# Recognition of a UPF0102 protein by a minibinder

The surface covered by this binder consists of one face of a helix near the target's N-terminus, together with a loop and strand near its C-terminus. The target is the UPF0102 protein HMPREF9290_1074 from Bacillota, and its partner is an 82-residue minibinder.

Target sequence: MTTYKKTVGDFGEDLVEEYLRNKGYDILYRNFRKPFGEIDIIARIDEIVVFVEVKTRKNKYFANPSEAVTISKQQKIIKASQAYLMENDLTDSIIRFDVAEVIRVDWEINYIENAF

Starting binder: SREALFRQAERVARRIMRIIRRFLRDIREGNPDLEITIERQSFRVEGNNLKVTVTVRIRDKRDPSRESTLIIPITRDLRVPQ

Folding the sequences together gives this model.
């Protein structure tokens, strides 16, 4: 079942995927889920495996502190990334954790490499 | 150059429109009682940004006296690395 609000969330992630492709990334996987964590987008550029968290913001001029990726969330993403790497025989890869902020007012993307 | 900027704008605009059309298709499939149409699409390059605005009319087939407009404004930085 797809609801109107659920489809809007998917829209933001689709836009981030196209942003990454336009920047030369290969998209390896979307919505990788484990009981202990999940990753929105897994990509690769120049032999670097990149784990991307997609978050929303109301606008680019007013940051809400509750929109930050918490330490607890960061640890869950790291655990899920380890599972992905093991499952795909990529444990020797150079890795990076990025955050893509989607600005809901105009769907602009503020992309932060090496966010954590 | 200005020519390169407009070529990039065209590429990005085509990709954005593909995503918007897929988004609207998914809404239609999940909401068969809604009639969803694109009324207007505009593309503007302002400085180094592409501004895309798509206006979507949404009607509930069960209550056609009520319709709504969804405006999807998208901004993209067109500057390429290199």
């Amino acid at each position: 079942m797809t609801t109107y609000k659920k489809t809007v969330g998917d829209f933001g992630e689709d836009l981030v995927e196209e942003y990454l492709r336009n920047k030369g990334y290969d998209i390896l996987y979307r919505n990788f889920r484990k009981p202990f964590g999940e990753i929105d987008i897994i990509a690769r550029i120049d032999e670097i495996v990149v784990f991307v968290e997609v978050k929303t913001r109301k606008n680019k001029y007013f940051a809400n502190p509750s929109e930050a990726v918490t330490i607890s969330k960061q640890q869950k993403i790291i655990k899920a990334s380890q599972a992905y790497l093991m499952e795909n025989d990529l444990t020797d890869s150079i890795i990076r954790f990025d955050v893509a902020e989607v600005i809901r007012v105009d769907w602009e993307i503020n992309y932060i490499e090496n966010a954590f | 150059s200005r020519e390169a900027l407009f070529r990039q704008a065209e590429r990005v605009a085509r990709r954005i429109m593909r995503i918007i059309r897929r988004f609207l298709r998914d809404i239609r499939e999940g909401n068969p009682d809604l009639e969803i149409t694109i009324e207007r699409q505009s593309f503007r390059v302002e400085g180094n940004n592409l501004k895309v605005t798509v206006t979507v009319r949404i009607r509930d087939k069960r209550d056609p006296s009520r319709e709504s407009t969804l405006i999807i404004p998208i901004t993209r930085d067109l500057r390429v690395p290199q």

All structures and outcomes here are computed rather than measured, so every effect on binding is a prediction.

At the start, the binder's first helix lies against the target helix. Binder I19, I20 and F23 gather around target F11, while binder R22 forms a salt bridge with target D14. On the binder's third strand, I74 rests on target W107 and T75 hydrogen-bonds to target D106. Each round makes an edit to the incumbent, the best design so far.

## Round 1: R15K

R15K replaces an arginine in the binder's first helix that hydrogen-bonds to target N22. Predicted affinity after the edit is essentially unchanged, and the starting design remains the incumbent.

The lysine finds no lasting contact, and the binder adopts a different pose. The hydrogen bond may be dispensable, although the shift makes its contribution hard to isolate.

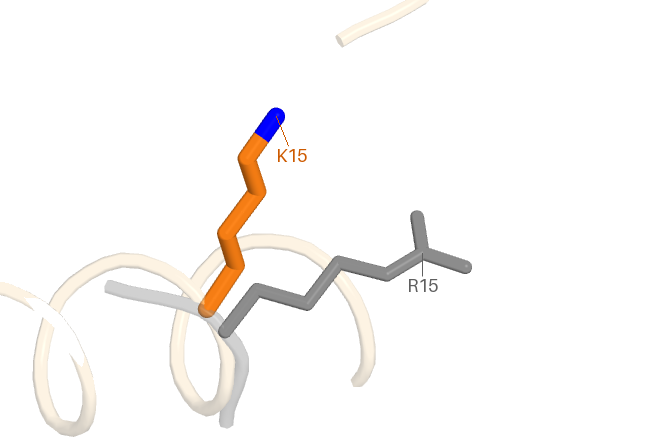
R15K, with the old binder laid onto the new pose, the old side chain gray and the new one orange; target residues, blue in close-ups, are too distant to appear. The close-ups each come from a single predicted structure, whose polar contacts are dashed; a bond that most other predictions lack is treated as absent in the text.

## Round 2: R79K

R79K alters a binder loop residue that only grazes target K23. Under this edit, modelled binding is better, and the variant becomes the incumbent.

The lysine keeps the positive charge and the same marginal contact. Elsewhere, binder Q8 gains a hydrogen bond to target N22 as R15 loses its own, binder R76 gains a salt bridge with target E18, and binder I72 loses its packing against target F11. The benefit may come from this rearrangement, since the local contact does not explain it.

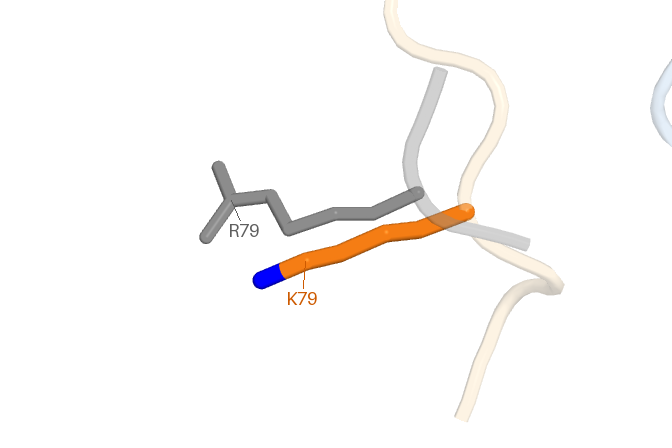
R79K, with no target residue near enough to be drawn.

## Round 3: I27L

I27L changes a residue in the binder's first helix that, in the incumbent, just brushes target T7. On this prediction, the edit would make binding stronger, and it is carried forward with R79K.

L27 settles against target Y4 and T7. Binder I16 also gains contact with target E18, while binder R76 loses its hydrogen bond to the backbone of target W107. Leucine branches farther from the backbone than isoleucine, which probably places its bulk within better reach of the tyrosine ring and the threonine.

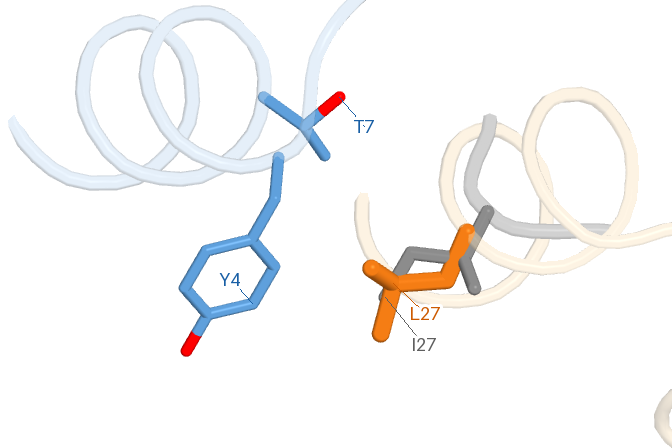
I27L beside target Y4 and T7.

## Round 4: I19T

I19T replaces a binder helix residue nestled among target F11, D14, L15 and E18. The binder bearing it is predicted to engage the target far less tightly than the incumbent does, and I19 stays.

The pose changes, leaving the threonine with only a glancing contact to target M86. Threonine is smaller and carries a hydroxyl, so it probably cannot cover the nonpolar surface of F11 and L15 well enough to hold the original arrangement.

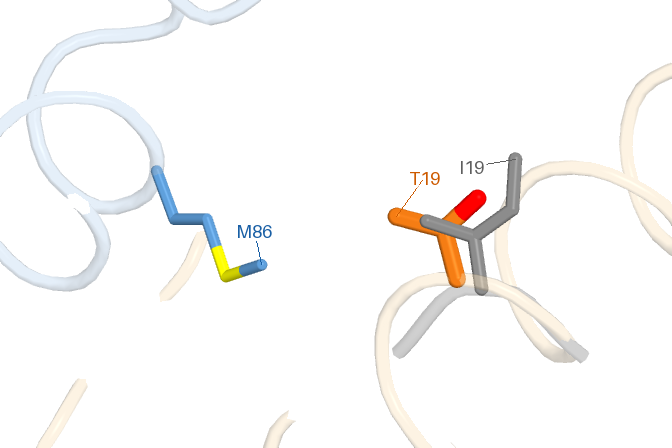
I19T and target M86, with the old binder laid onto the new pose.

## Round 5: I72V

I72V shortens a residue on the binder's third strand that lightly touches target F11 and W107. The variant is dropped: it is predicted to bind far worse.

Valine keeps both faint contacts, and binder I16 loses its packing against target E18. These changes do little to explain so large a penalty. The missing carbon might support the binder's own core beneath the interface, but that is conjecture.

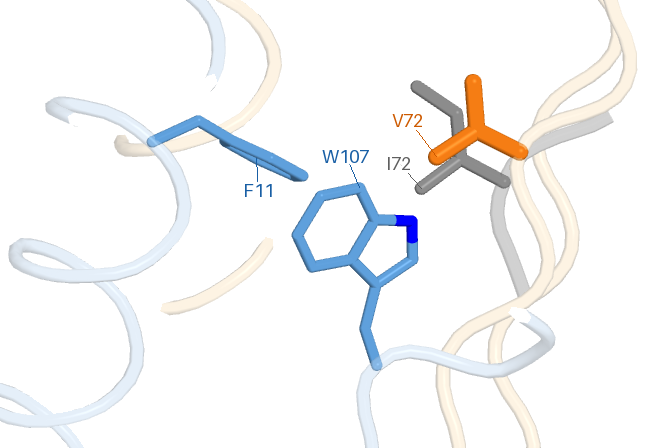
I72V with target F11 and W107.

## Round 6: I19L

I19L puts an isomer in place of the binder isoleucine that contacts target F11, D14, L15 and E18. Once it is introduced, the design is expected to become a much weaker binder, so the incumbent stands.

Leucine still reaches D14, L15 and E18 but loses F11, and binder I16 comes away from target E18. Together with I19T, this suggests that the site needs isoleucine's shape as well as its nonpolar character. The same exchange that suits position 27 is costly here.

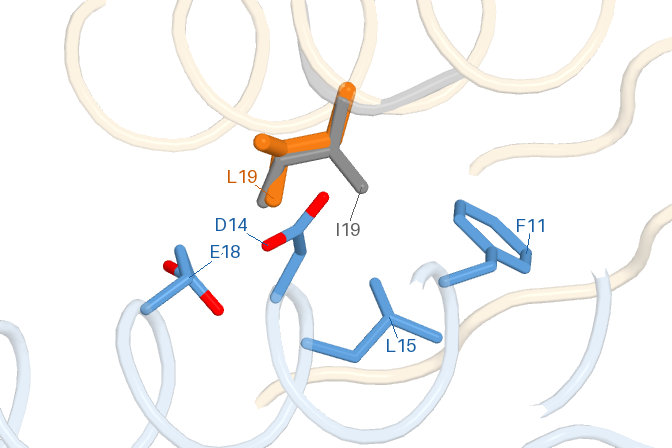
I19L among target F11, D14, L15 and E18.

## Round 7: R76F

R76F replaces the arginine on the binder's third strand that forms a salt bridge with target E18. Computed affinity after the edit is greatly improved, and R76F joins I27L+R79K in the incumbent.

The phenylalanine lies against target E18, Y19 and N22. Its binder neighbour T75 gains hydrogen bonds to target D106, including a backbone pairing, and contact with target E108. Binder I16 and I19 both give up their packing against E18.

An exposed salt bridge competes with water and often yields little net energy. The ring probably gains more by burying surface around Y19, and it may also seat the strand better against the target.

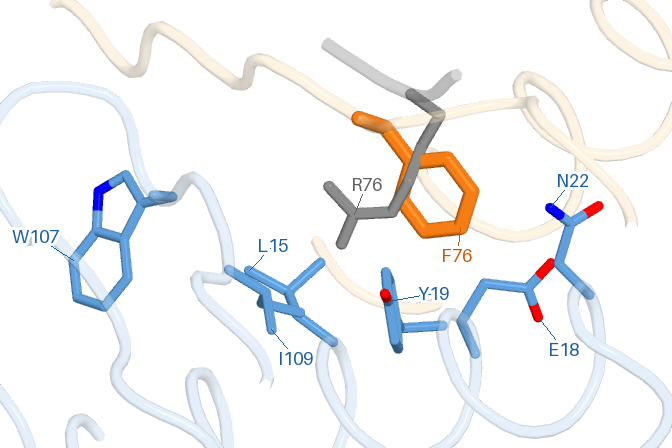
R76F with target L15, E18, Y19, N22, W107 and I109.

## Round 8: F23M

F23M removes a ring in the binder helix that spans target T7, V8 and F11. Under this edit, predicted binding is worse, and F23 is retained.

Methionine reaches T7 and F11 but misses V8, and binder I74 loses contact with target L15. Although nonpolar, the narrow, flexible chain seems to cover this patch less well than a broad, rigid ring.

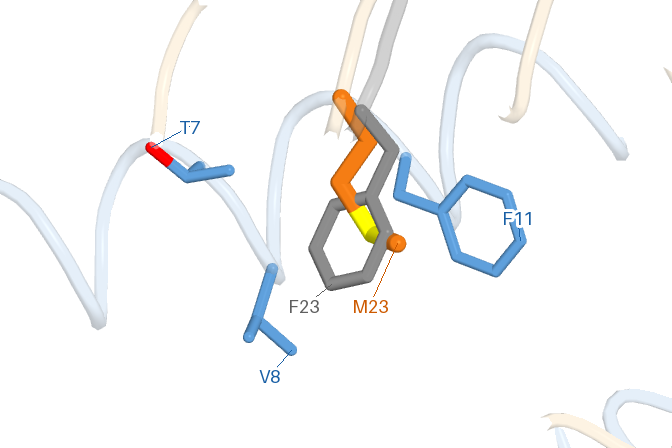
F23M with target T7, V8 and F11.

## Round 9: R62S

R62S shortens a binder loop residue that has no persistent contact with the target. On this prediction, binding would be about the same, and the incumbent is kept.

Serine makes no stable contact either. The lost bulk and charge presumably lie too far from the interface to matter.

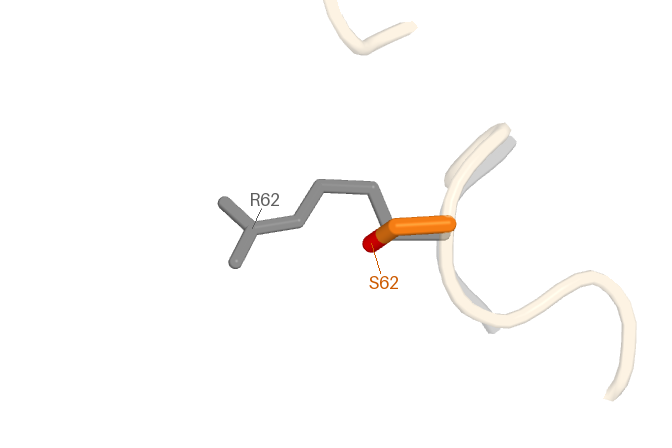
R62S, with no target residue within drawing range.

## Round 10: I20V

I20V trims a binder helix residue that rests on target F11. In the model, the binder bearing it engages the target about as tightly as the incumbent does, and the edit is not adopted.

Valine still meets F11, although binder I74 loses its packing against target L15. The smaller branched side chain appears sufficient on this side of the target's ring.

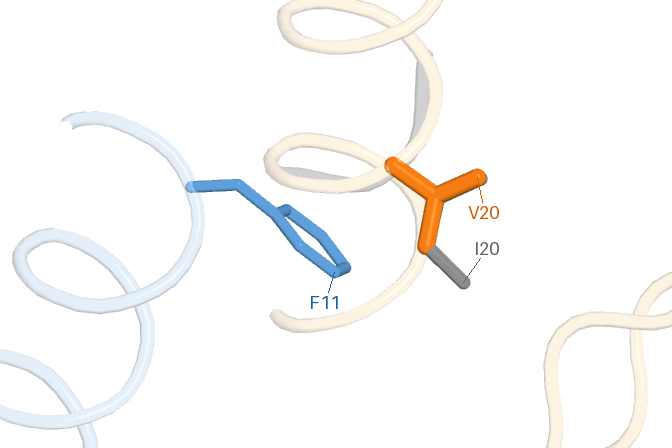
I20V next to target F11.

## Round 11: T37I

T37I alters a residue on the binder's first strand that has no regular partner on the target. The variant brings no appreciable predicted gain or loss and is set aside.

Isoleucine likewise finds no partner, so its added nonpolar surface probably goes unused in binding.

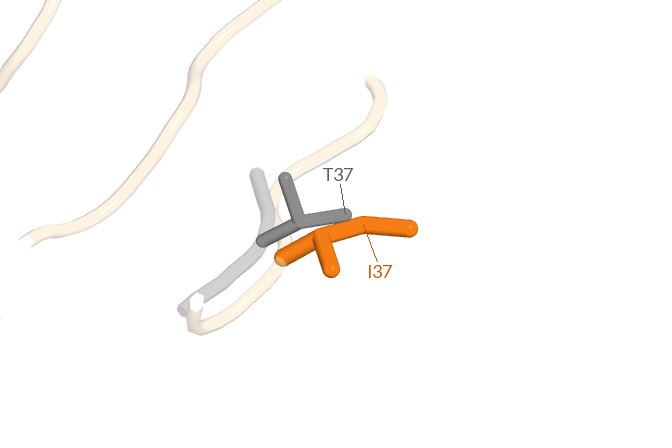
T37I, with no target residue close enough to show.

## Round 12: D26N

D26N neutralizes a binder helix residue that leans on target T7 and sits near the like charge of target D10. Once it is introduced, the design is predicted to be neither much tighter nor much weaker, and D26 stays.

Asparagine preserves the T7 contact and removes the pairing of negative charges. That repulsion was probably mild, perhaps because water screens it.

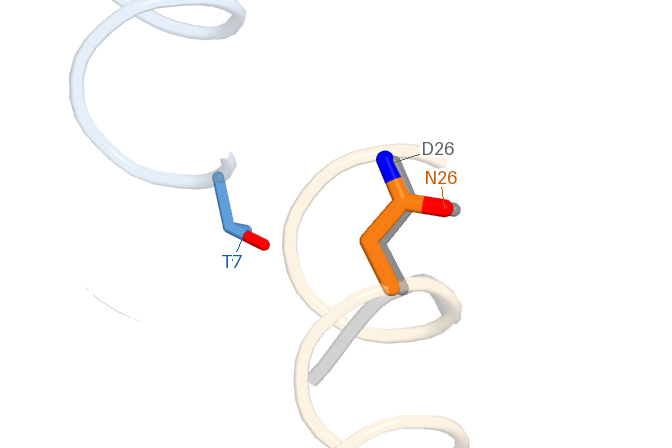
D26N beside target T7.

## Round 13: I71E

I71E places a charge on the binder's third strand, where the isoleucine makes no sustained target contact. Predicted affinity after the edit is roughly unchanged, and the incumbent remains.

Glutamate also stays unengaged, while binder I74 loses contact with target L15. Side chains alternate sides along a strand, which may explain why position 71 accepts a drastic edit when its neighbour I72 is sensitive to a small one.

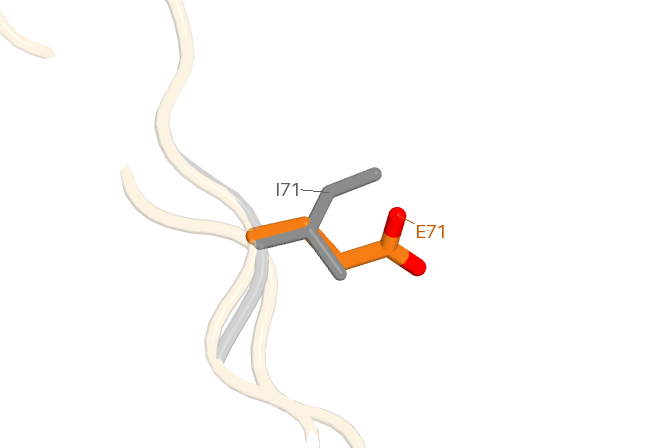
I71E, with no target residue near enough to appear.

## Round 14: V80H

V80H changes a binder loop residue that skims target N22 and K23. Under this edit, computed binding is largely unaffected, so V80 is kept.

Histidine retains only a faint contact with N22. Neither side chain seems to bury enough surface at this edge of the interface to make a difference.

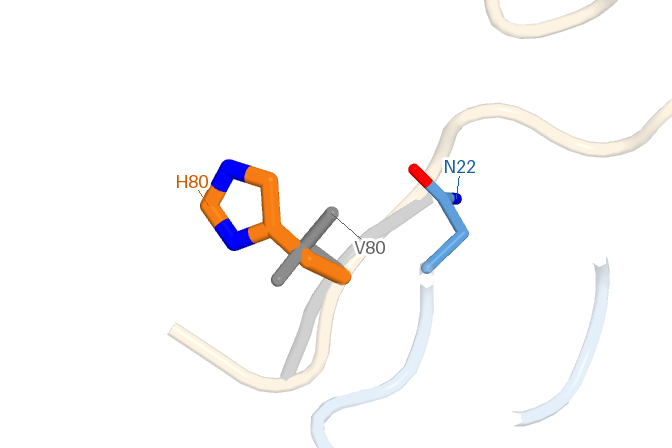
V80H near target N22.

## Round 15: F23T

F23T puts a small polar residue in place of the binder ring covering target T7, V8 and F11. On this prediction, the edit would make binding weaker, and it is discarded.

Threonine contacts only F11. Binder L27 also loses target Y4, and binder I74 loses target L15. As with methionine, incomplete coverage of the patch is the likely cause. The loss at I74 is a poor explanation alone, because it also accompanies the neutral edits I20V and I71E.

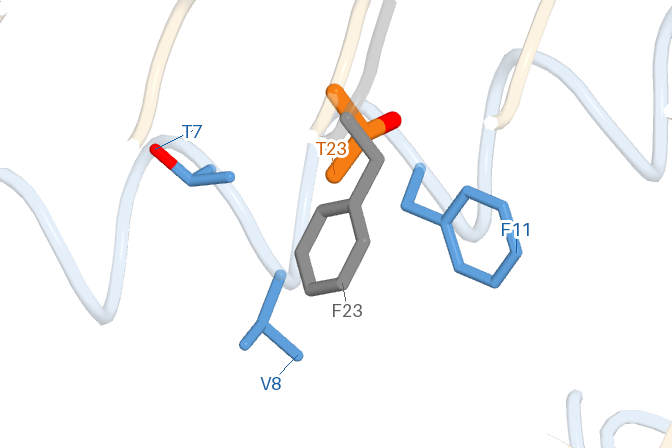
F23T with target T7, V8 and F11.

## Round 16: F23H

F23H substitutes a polar ring for the binder phenylalanine lying across target T7, V8 and F11. The binder bearing it is expected to engage the target less tightly than the incumbent does, and F23 stays.

Histidine contacts target D10 and F11 and hydrogen-bonds to target D14, leaving T7 and V8. Binder I19 loses target L15, binder L27 loses target T7, and binder D26 is no longer close to target D10. The new hydrogen bond and eased repulsion apparently do not repay the lost packing. Every replacement tried at position 23 gives up V8, which suggests that phenylalanine's reach across the whole patch matters.

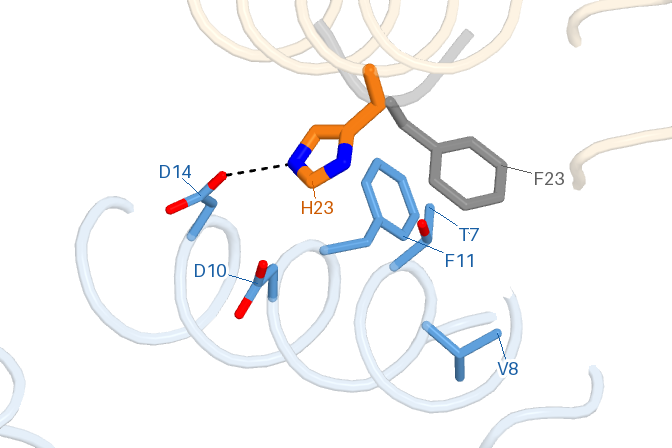
F23H with target T7, V8, D10, F11 and D14.

## Round 17: V12P

V12P replaces a residue in the binder's first helix that makes only slight contact with target E18 and N22. The variant shows essentially no gain and no loss in predicted binding, and is not carried forward.

Proline keeps those slight contacts, while binder Q8 loses its hydrogen bond to target N22, suggesting that this bond contributes little. Proline usually strains a helix, so the neutral prediction is no assurance that folding is unharmed.

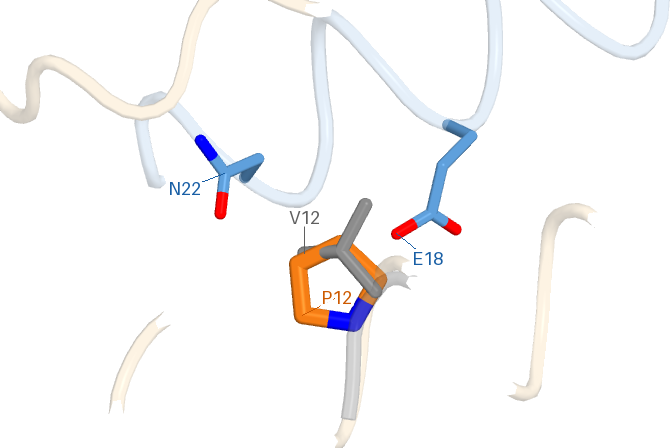
V12P with target E18 and N22.

## The final design and what the target favors

The best design is I27L+R76F+R79K, predicted to bind far better than the starting binder, with a confidently modelled interface.

Final binder: SREALFRQAERVARRIMRIIRRFLRDLREGNPDLEITIERQSFRVEGNNLKVTVTVRIRDKRDPSRESTLIIPITFDLKVPQ

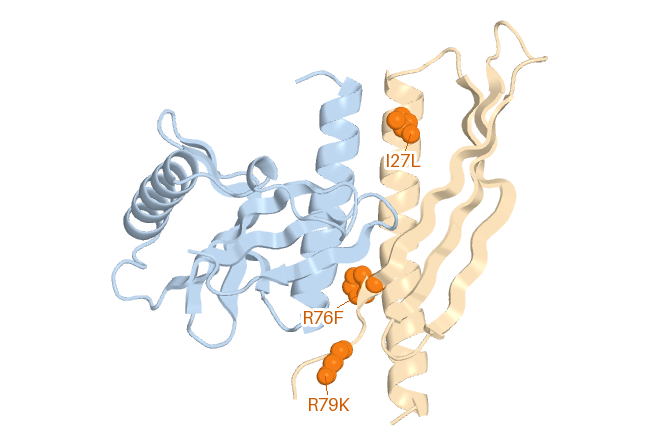
The whole final complex, with the target pale blue, the binder pale orange and the side chains of I27L+R76F+R79K as orange spheres.

The predictions favor closely fitted nonpolar side chains along the target helix, centred on target F11. Among the residues tried, binder position 19 calls for isoleucine against F11 and L15, and position 23 for phenylalanine across T7, V8 and F11. Position 20 accepts isoleucine or valine. On either side of this centre, the model prefers leucine at binder position 27, against target Y4 and T7, and strongly prefers phenylalanine to arginine at position 76, against target E18, Y19 and N22. It also favors isoleucine at 72 and lysine at 79, for less evident reasons.

Other contacts surround this core, though their separate worth is untested in the final design. Binder I74 lies against target L15 and W107, and binder T75 pairs with target D106. Binder R15, R22 and D77 form salt bridges with target E18, D14 and K23 respectively, and binder residues 77 to 79 make backbone hydrogen bonds to target N22 or K23.

The edits tried away from the interface or aimed at no buried surface mostly leave predicted binding unchanged. The predictions argue against shortening binder I72, altering the shape of I19, or exchanging the ring of F23 for a flexible or polar side chain, even one that adds a hydrogen bond.